Nanobody recognition of a phage transglycosylase SLT domain

A binder at this site must cover exposed hydrophobic side chains while accommodating the hydroxyl groups and positive charges beside them, which are costly to bury without a partner. The target is a transglycosylase SLT domain-containing protein from an uncultured Caudovirales phage, and the binder is a 119-residue nanobody, numbered sequentially along its chain. All structures and binding outcomes here are computed, not measured.

Target sequence: MLEKLLLLLAPTYVEQEKKVEITAVRQYVREQYSATQWKCIDELWQRESSWRTRNKPWRARNESSGAYGIPQALPASKMVSHGVDFTTNPITQVRWGMDYITKRYNTPCEALAFHNRKGWY

Starting nanobody: EVQLVESGGGLVQPGGSLRLSCAASGRLDGVDFIGWFRQAPGQEREFVALIYLSDGSTDYSDSAKGRFTISRDNAKNTVYLQMNSLKPEDTGVYFCAALDEEEEFRFYWGQGTQVTVSS

Folding the sequences together gives this model.
Amino acid sequence: MLEKLLLLLAPTYVEQEKKVEITAVRQYVREQYSATQWKCIDELWQRESSWRTRNKPWRARNESSGAYGIPQALPASKMVSHGVDFTTNPITQVRWGMDYITKRYNTPCEALAFHNRKGWY
Amino acid sequence: EVQLVESGGGLVQPGGSLRLSCAASGRLDGVDFIGWFRQAPGQEREFVALIYLSDGSTDYSDSAKGRFTISRDNAKNTVYLQMNSLKPEDTGVYFCAALDEEEEFRFYWGQGTQVTVSS
């Protein structure tokens, strides 16, 4: 009786945020680039989301624009192309961000140069 | 709460066309987009297309560009996916989805409609 009641009272399962250390995420991204391009994307995303220093940079939100996550996607929902878990999964975010940089700028260093001129990318 | 009901799926030969419909109801005032995702057996759900409710702008996956068109009938809160030049690779269950930004990016999903492209 009590065991069945406990099963009926089990809390609604809420998808847990993946526990991924930012060091592992940064290493994943580093492995995709030459040392020069890595330094550019590392600096770009430090400017965007403070991903080296902020607690949970994958949740960073620019309150005035609504830009979101490690790459500061605007709107955040653009990242849905790489996974419906984009709001909580930093790997989904960086995969989207790397693809965005490639398609729009070809290289991270070109994206950073654009950012230096415009304040956005 | 948002409720979504898909229709329009079916069996079609390669090169054929289908039009999917998604009837949306409930509270839409916080919804960022309504869109289409698809899932083949053993695969993850894959983005196909979306339309933003605020300005009607659209986005497409690489596989959908040039073949699929998403549109919205504002009067009926119905979103359509016109699928042309269908290929066997387009086979799967097509889900309508709504993303509610005001509820911390909560997804609402329809039950899906089967699309089968086979000769």

The target presents A76, S77, K78, V80 and S81 on helical structure, with R59, R61, Y68, P75, V84, F86 and T87 in loops. Initially, the binder's framework residues F37, F47 and W109 lie over the valine patch, while its CDR1 residues D32 and F33 meet target S77. CDR2 and CDR3 supply the remaining contacts. The starting nanobody serves as the first working design.

1. E103A and F107H, both in CDR3, give a large predicted loss. Binder E103 has no persistent partner, whereas F107 rests against target V80, V84 and F86. The variant cannot be placed reliably. A smaller, more polar ring may suit that hydrophobic patch poorly, although the two effects cannot be separated.

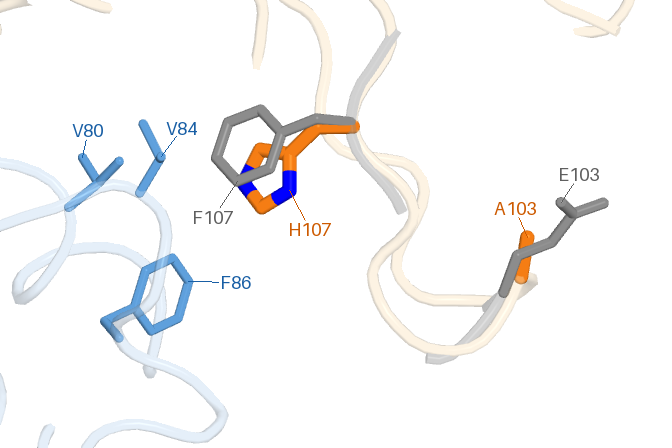
F107H and E103A are overlaid on the earlier pose near target V80, V84 and F86, with old side chains gray, new ones orange and target residues blue. Here and below, any dashes link polar atoms that lie close in one sampled model; some don't hold up in repeat predictions, and the text doesn't count them.

2. With Y52V in CDR2 and E101D in CDR3, the nanobody is predicted to bind much more weakly. Binder Y52 lies against target P75 and hydrogen-bonds to S77, while E101 forms a salt bridge with R61. Valine cannot supply that side-chain hydrogen bond, and aspartate shortens the acid's reach, but no dependable pose emerges to show which matters.

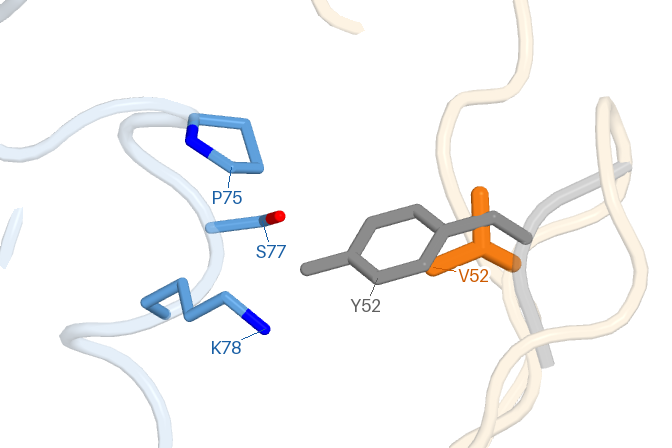
Y52V is shown beside target P75, S77 and K78.

3. Y52I alone makes binding far less likely, by the model, and leaves the binding geometry unresolved. Replacing this tyrosine is thus enough to unsettle the modelled complex. Like valine, isoleucine is branched and nonpolar, and probably cannot both cover target P75 and satisfy S77.

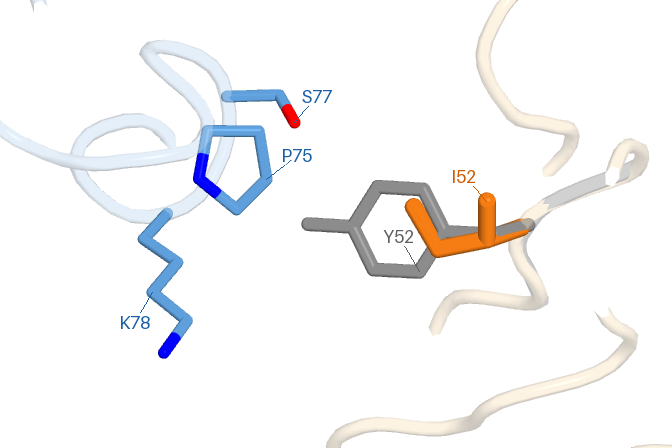
Y52I is superimposed on the earlier pose, with target P75, S77 and K78.

4. The CDR3 change L99V brings a predicted loss. Leucine touches target S77 and F86, but valine, one carbon shorter, holds no consistent contact. Binder F105 now reaches F86, evidently without making up the difference.

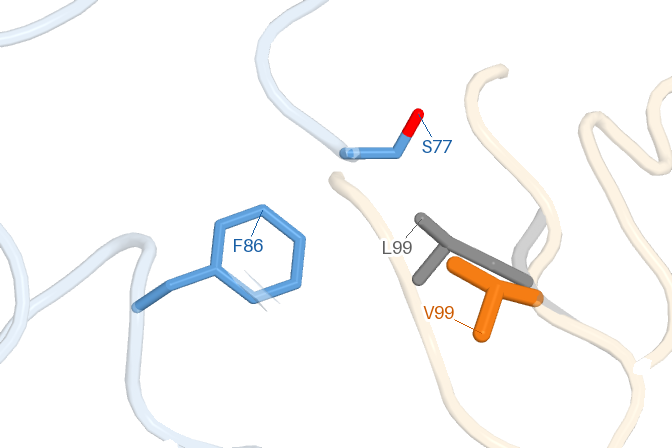
L99V is shown with target S77 and F86.

5. Combining F105H and F107V in CDR3 is predicted to weaken binding greatly. Binder F105 sits against target Y68, A76 and T87, and F107 covers the neighbouring hydrophobic patch. With both phenyl rings replaced, the model finds no convincing arrangement, plausibly because too much nonpolar surface is gone.

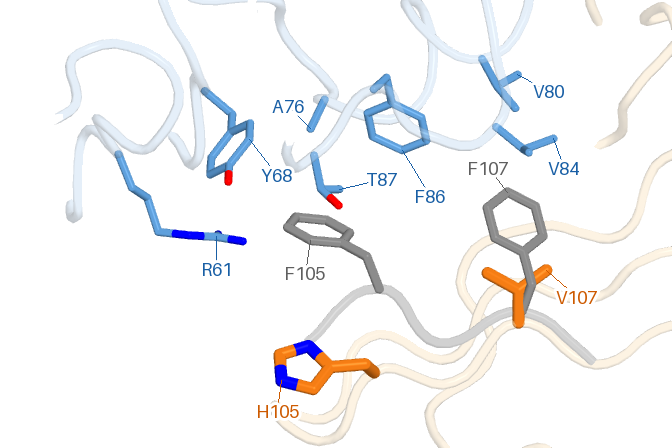
F105H and F107V are placed on the earlier pose among target R61, Y68, A76, V80, V84, F86 and T87.

6. The F107M design is predicted to bind more weakly. Methionine keeps none of the ring's contacts with target V80, V84 and F86 in a stable form. Hydrophobicity alone therefore seems insufficient here, and a flat, rigid side chain may fit better than a flexible one.

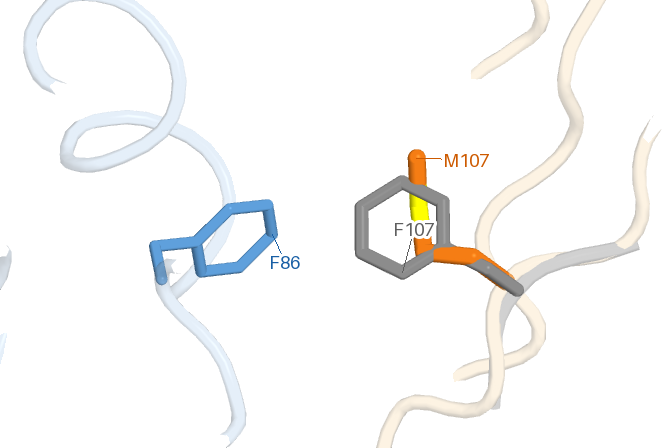
F107M appears near target F86, with the old binder aligned to the new pose.

7. A large predicted loss follows E101L and F105K, and the nanobody has no well-defined placement. Leucine removes the acid that pairs with target R61, while lysine puts a positive charge where a ring met Y68, A76 and T87, close to that same arginine. Either could be responsible.

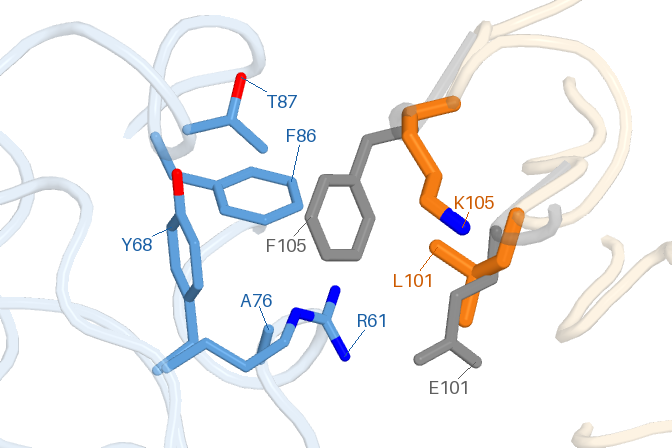
F105K and E101L are overlaid on the earlier pose with target R61, Y68, A76, F86 and T87.

8. Y52R is predicted to bind more tightly and becomes the working design. Arginine preserves the contact with target P75 and the hydrogen bond to S77, probably because it shares tyrosine's long reach and flat, hydrogen-bonding end. It also approaches the like charge of target K78, but binder D59 in CDR2 gains a salt bridge with that lysine, which may offset the repulsion.

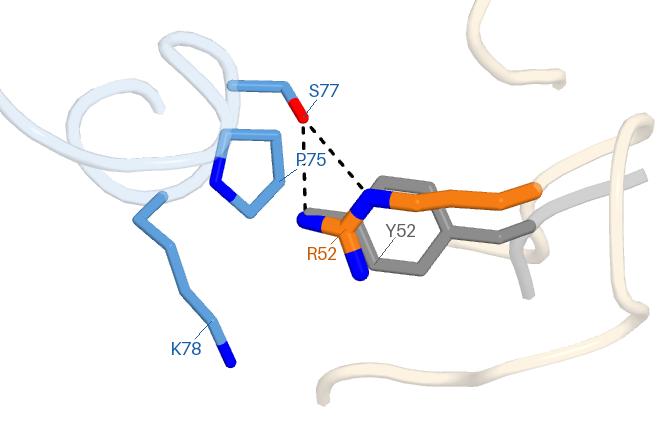
Y52R is shown alongside target P75, S77 and K78.

9. On this R52 background, F105T and F107I make the nanobody much less likely to bind, by the model. No trustworthy pose results. As in design 5, both CDR3 rings are removed, and short branched side chains apparently cannot fill the space between target Y68 and the valine patch.

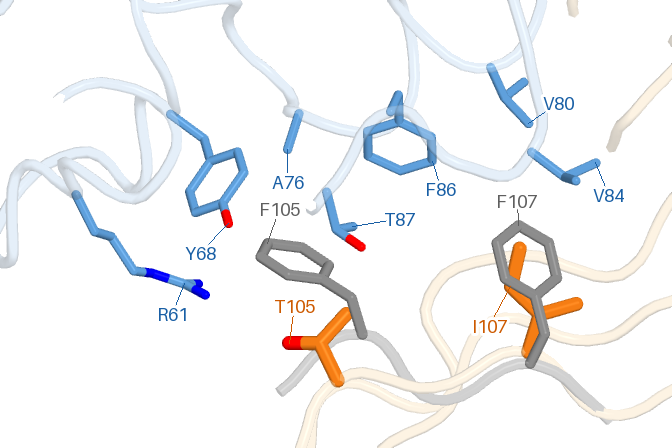
F105T and F107I are superimposed on the earlier pose with target R61, Y68, A76, V80, V84, F86 and T87.

10. E101D together with F107Y yields a predicted gain, and both join R52 in the working design. Aspartate maintains the salt bridge to target R61. Tyrosine gives up the contacts with V80 and F86, but stays against V84 and hydrogen-bonds to its backbone. Elsewhere, binder E104 gains a salt bridge with target R59, and binder F47 leaves target S81. The new polar pairings may explain the gain, though neither change can be credited alone. The tolerance of D101 here also points to Y52V as the likelier liability in design 2.

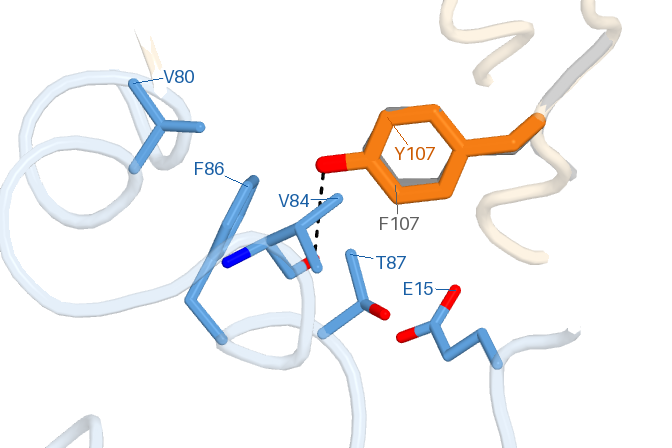
F107Y is shown with target E15, V80, V84, F86 and T87, the old binder being aligned to the new pose.

11. With F33E in CDR1 and Y107R, predicted binding is far weaker and the pose is uncertain. Charged groups replace the rings that touch target S77 and V84. Both would be costly to shield from water, and arginine seems a poor match for the valine patch.

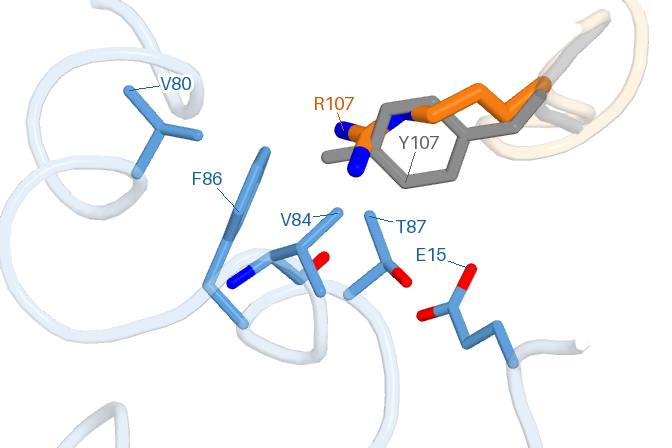
Y107R is overlaid on the earlier pose near target E15, V80, V84, F86 and T87.

12. F105L with the reversion Y107F produces a large predicted loss. Binder F105 spans target R61, Y68, A76 and T87 in the working design, whereas leucine retains only Y68 and T87. F107 touches F86 instead of V84 and lacks the backbone hydrogen bond. The salt bridges from binder D59 and E104 also disappear, suggesting that the interface loosens well beyond the changed positions.

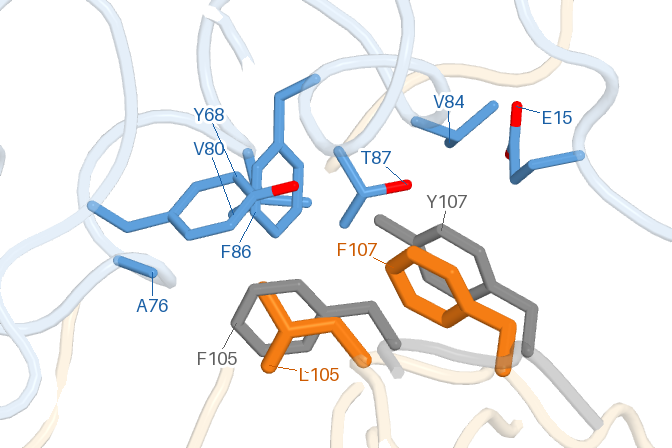
F105L and Y107F are shown among target E15, Y68, A76, V80, V84, F86 and T87.

13. The R52K design is predicted to bind much more weakly. Lysine only grazes target P75 and S77, and the hydrogen bond to the serine is lost. A new backbone hydrogen bond between binder D101 and target R61 does not compensate. Since the charge is unchanged, arginine's advantage probably lies in the shape and hydrogen bonding of its guanidinium group.

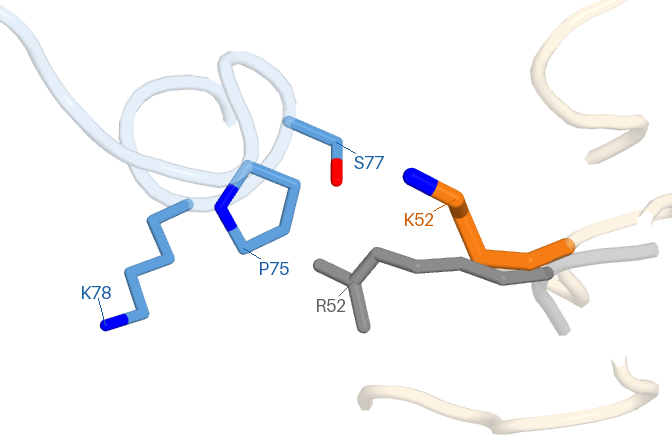
R52K is shown next to target P75, S77 and K78.

14. R52W and L99N together make binding far less likely, by the model. The nanobody adopts a different pose, with tryptophan against target R61, Y68 and A76 rather than P75 and S77. Asparagine merely brushes target R59 and T88, whereas leucine lies on F86 and T87 in the working design. Added bulk at 52 or added polarity at 99 could drive the shift.

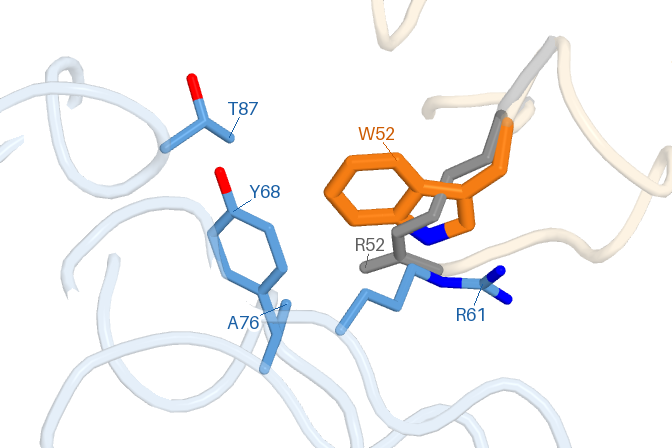
R52W appears with target R61, Y68, A76 and T87, with the old binder aligned to the new pose.

15. For L99M, the result is a predicted loss. Methionine keeps target F86 but not T87, and although binder F47 regains target S81, binder D101 loses its salt bridge with R61. Taken with L99V, this suggests that leucine's particular length and branching help to seat CDR3.

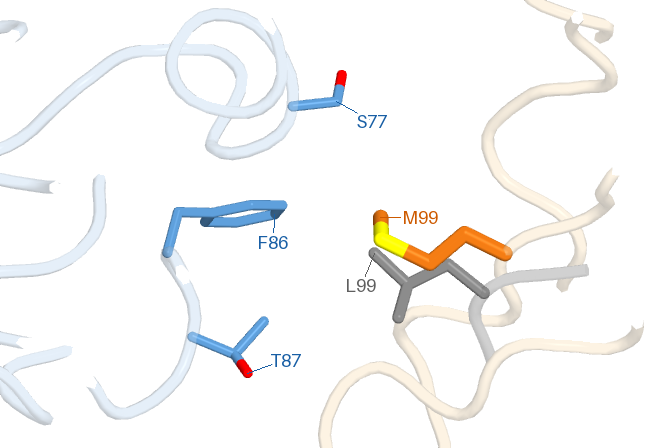
L99M is shown with target S77, F86 and T87.

16. D101Y is predicted to weaken binding. The salt bridge with target R61 gives way to a backbone hydrogen bond, and binder F105 also loses contact with that arginine. An acid at 101 may both pair with R61 and hold it against the nearby ring.

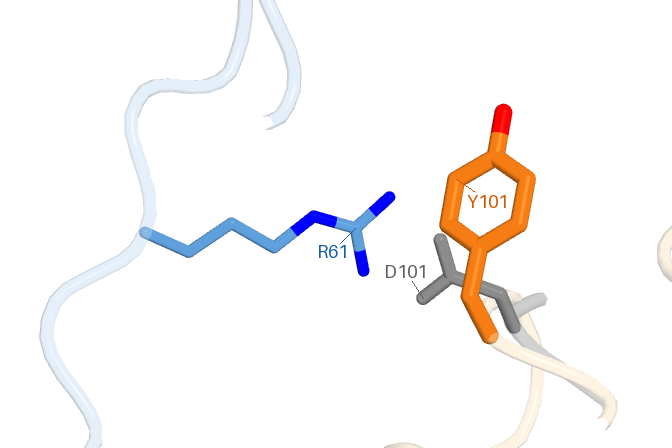
D101Y is shown beside target R61.

Design 10, carrying Y52R, E101D and F107Y, is the best overall. It is predicted to bind far more tightly than the starting nanobody, although its modelled interface is only moderately confident.

Final nanobody: EVQLVESGGGLVQPGGSLRLSCAASGRLDGVDFIGWFRQAPGQEREFVALIRLSDGSTDYSDSAKGRFTISRDNAKNTVYLQMNSLKPEDTGVYFCAALDDEEEFRYYWGQGTQVTVSS

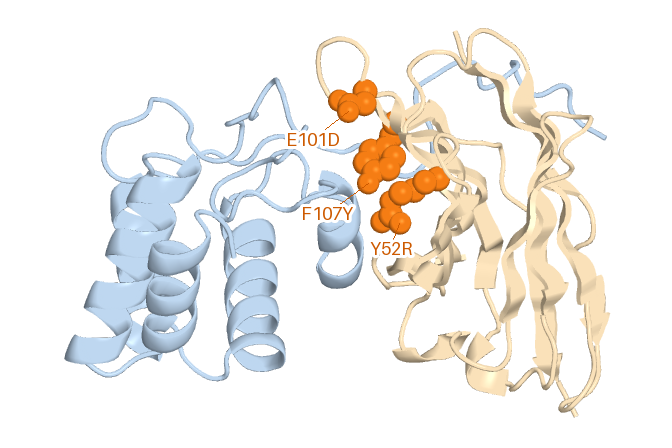
The whole final complex is shown with the target pale blue, the binder pale orange and the side chains that differ from the start as orange spheres.

The predictions favor a closely fitted hydrophobic core bordered by acids. In CDR3, they favor leucine at 99 against target F86 and T87, phenylalanine at 105 against R61, Y68, A76 and T87, and an aromatic ring at 107, where the best design's tyrosine hydrogen-bonds to the V84 backbone. Binder position 52 appears to need a long side chain with a flat, polar end, preferably arginine, to engage target P75 and S77. Binder D59, D101 and E104 pair with target K78, R61 and R59, respectively. Binder F33 and framework residues F37, F47 and W109 complete the interface, though none is tested alone.

The predictions disfavor branched aliphatic residues or lysine at 52, valine or methionine at 99, methionine at 107, and removal of the acid at 101. Replacing F105 or introducing charge at 33 or 107 also fares poorly, but that evidence comes only from paired changes.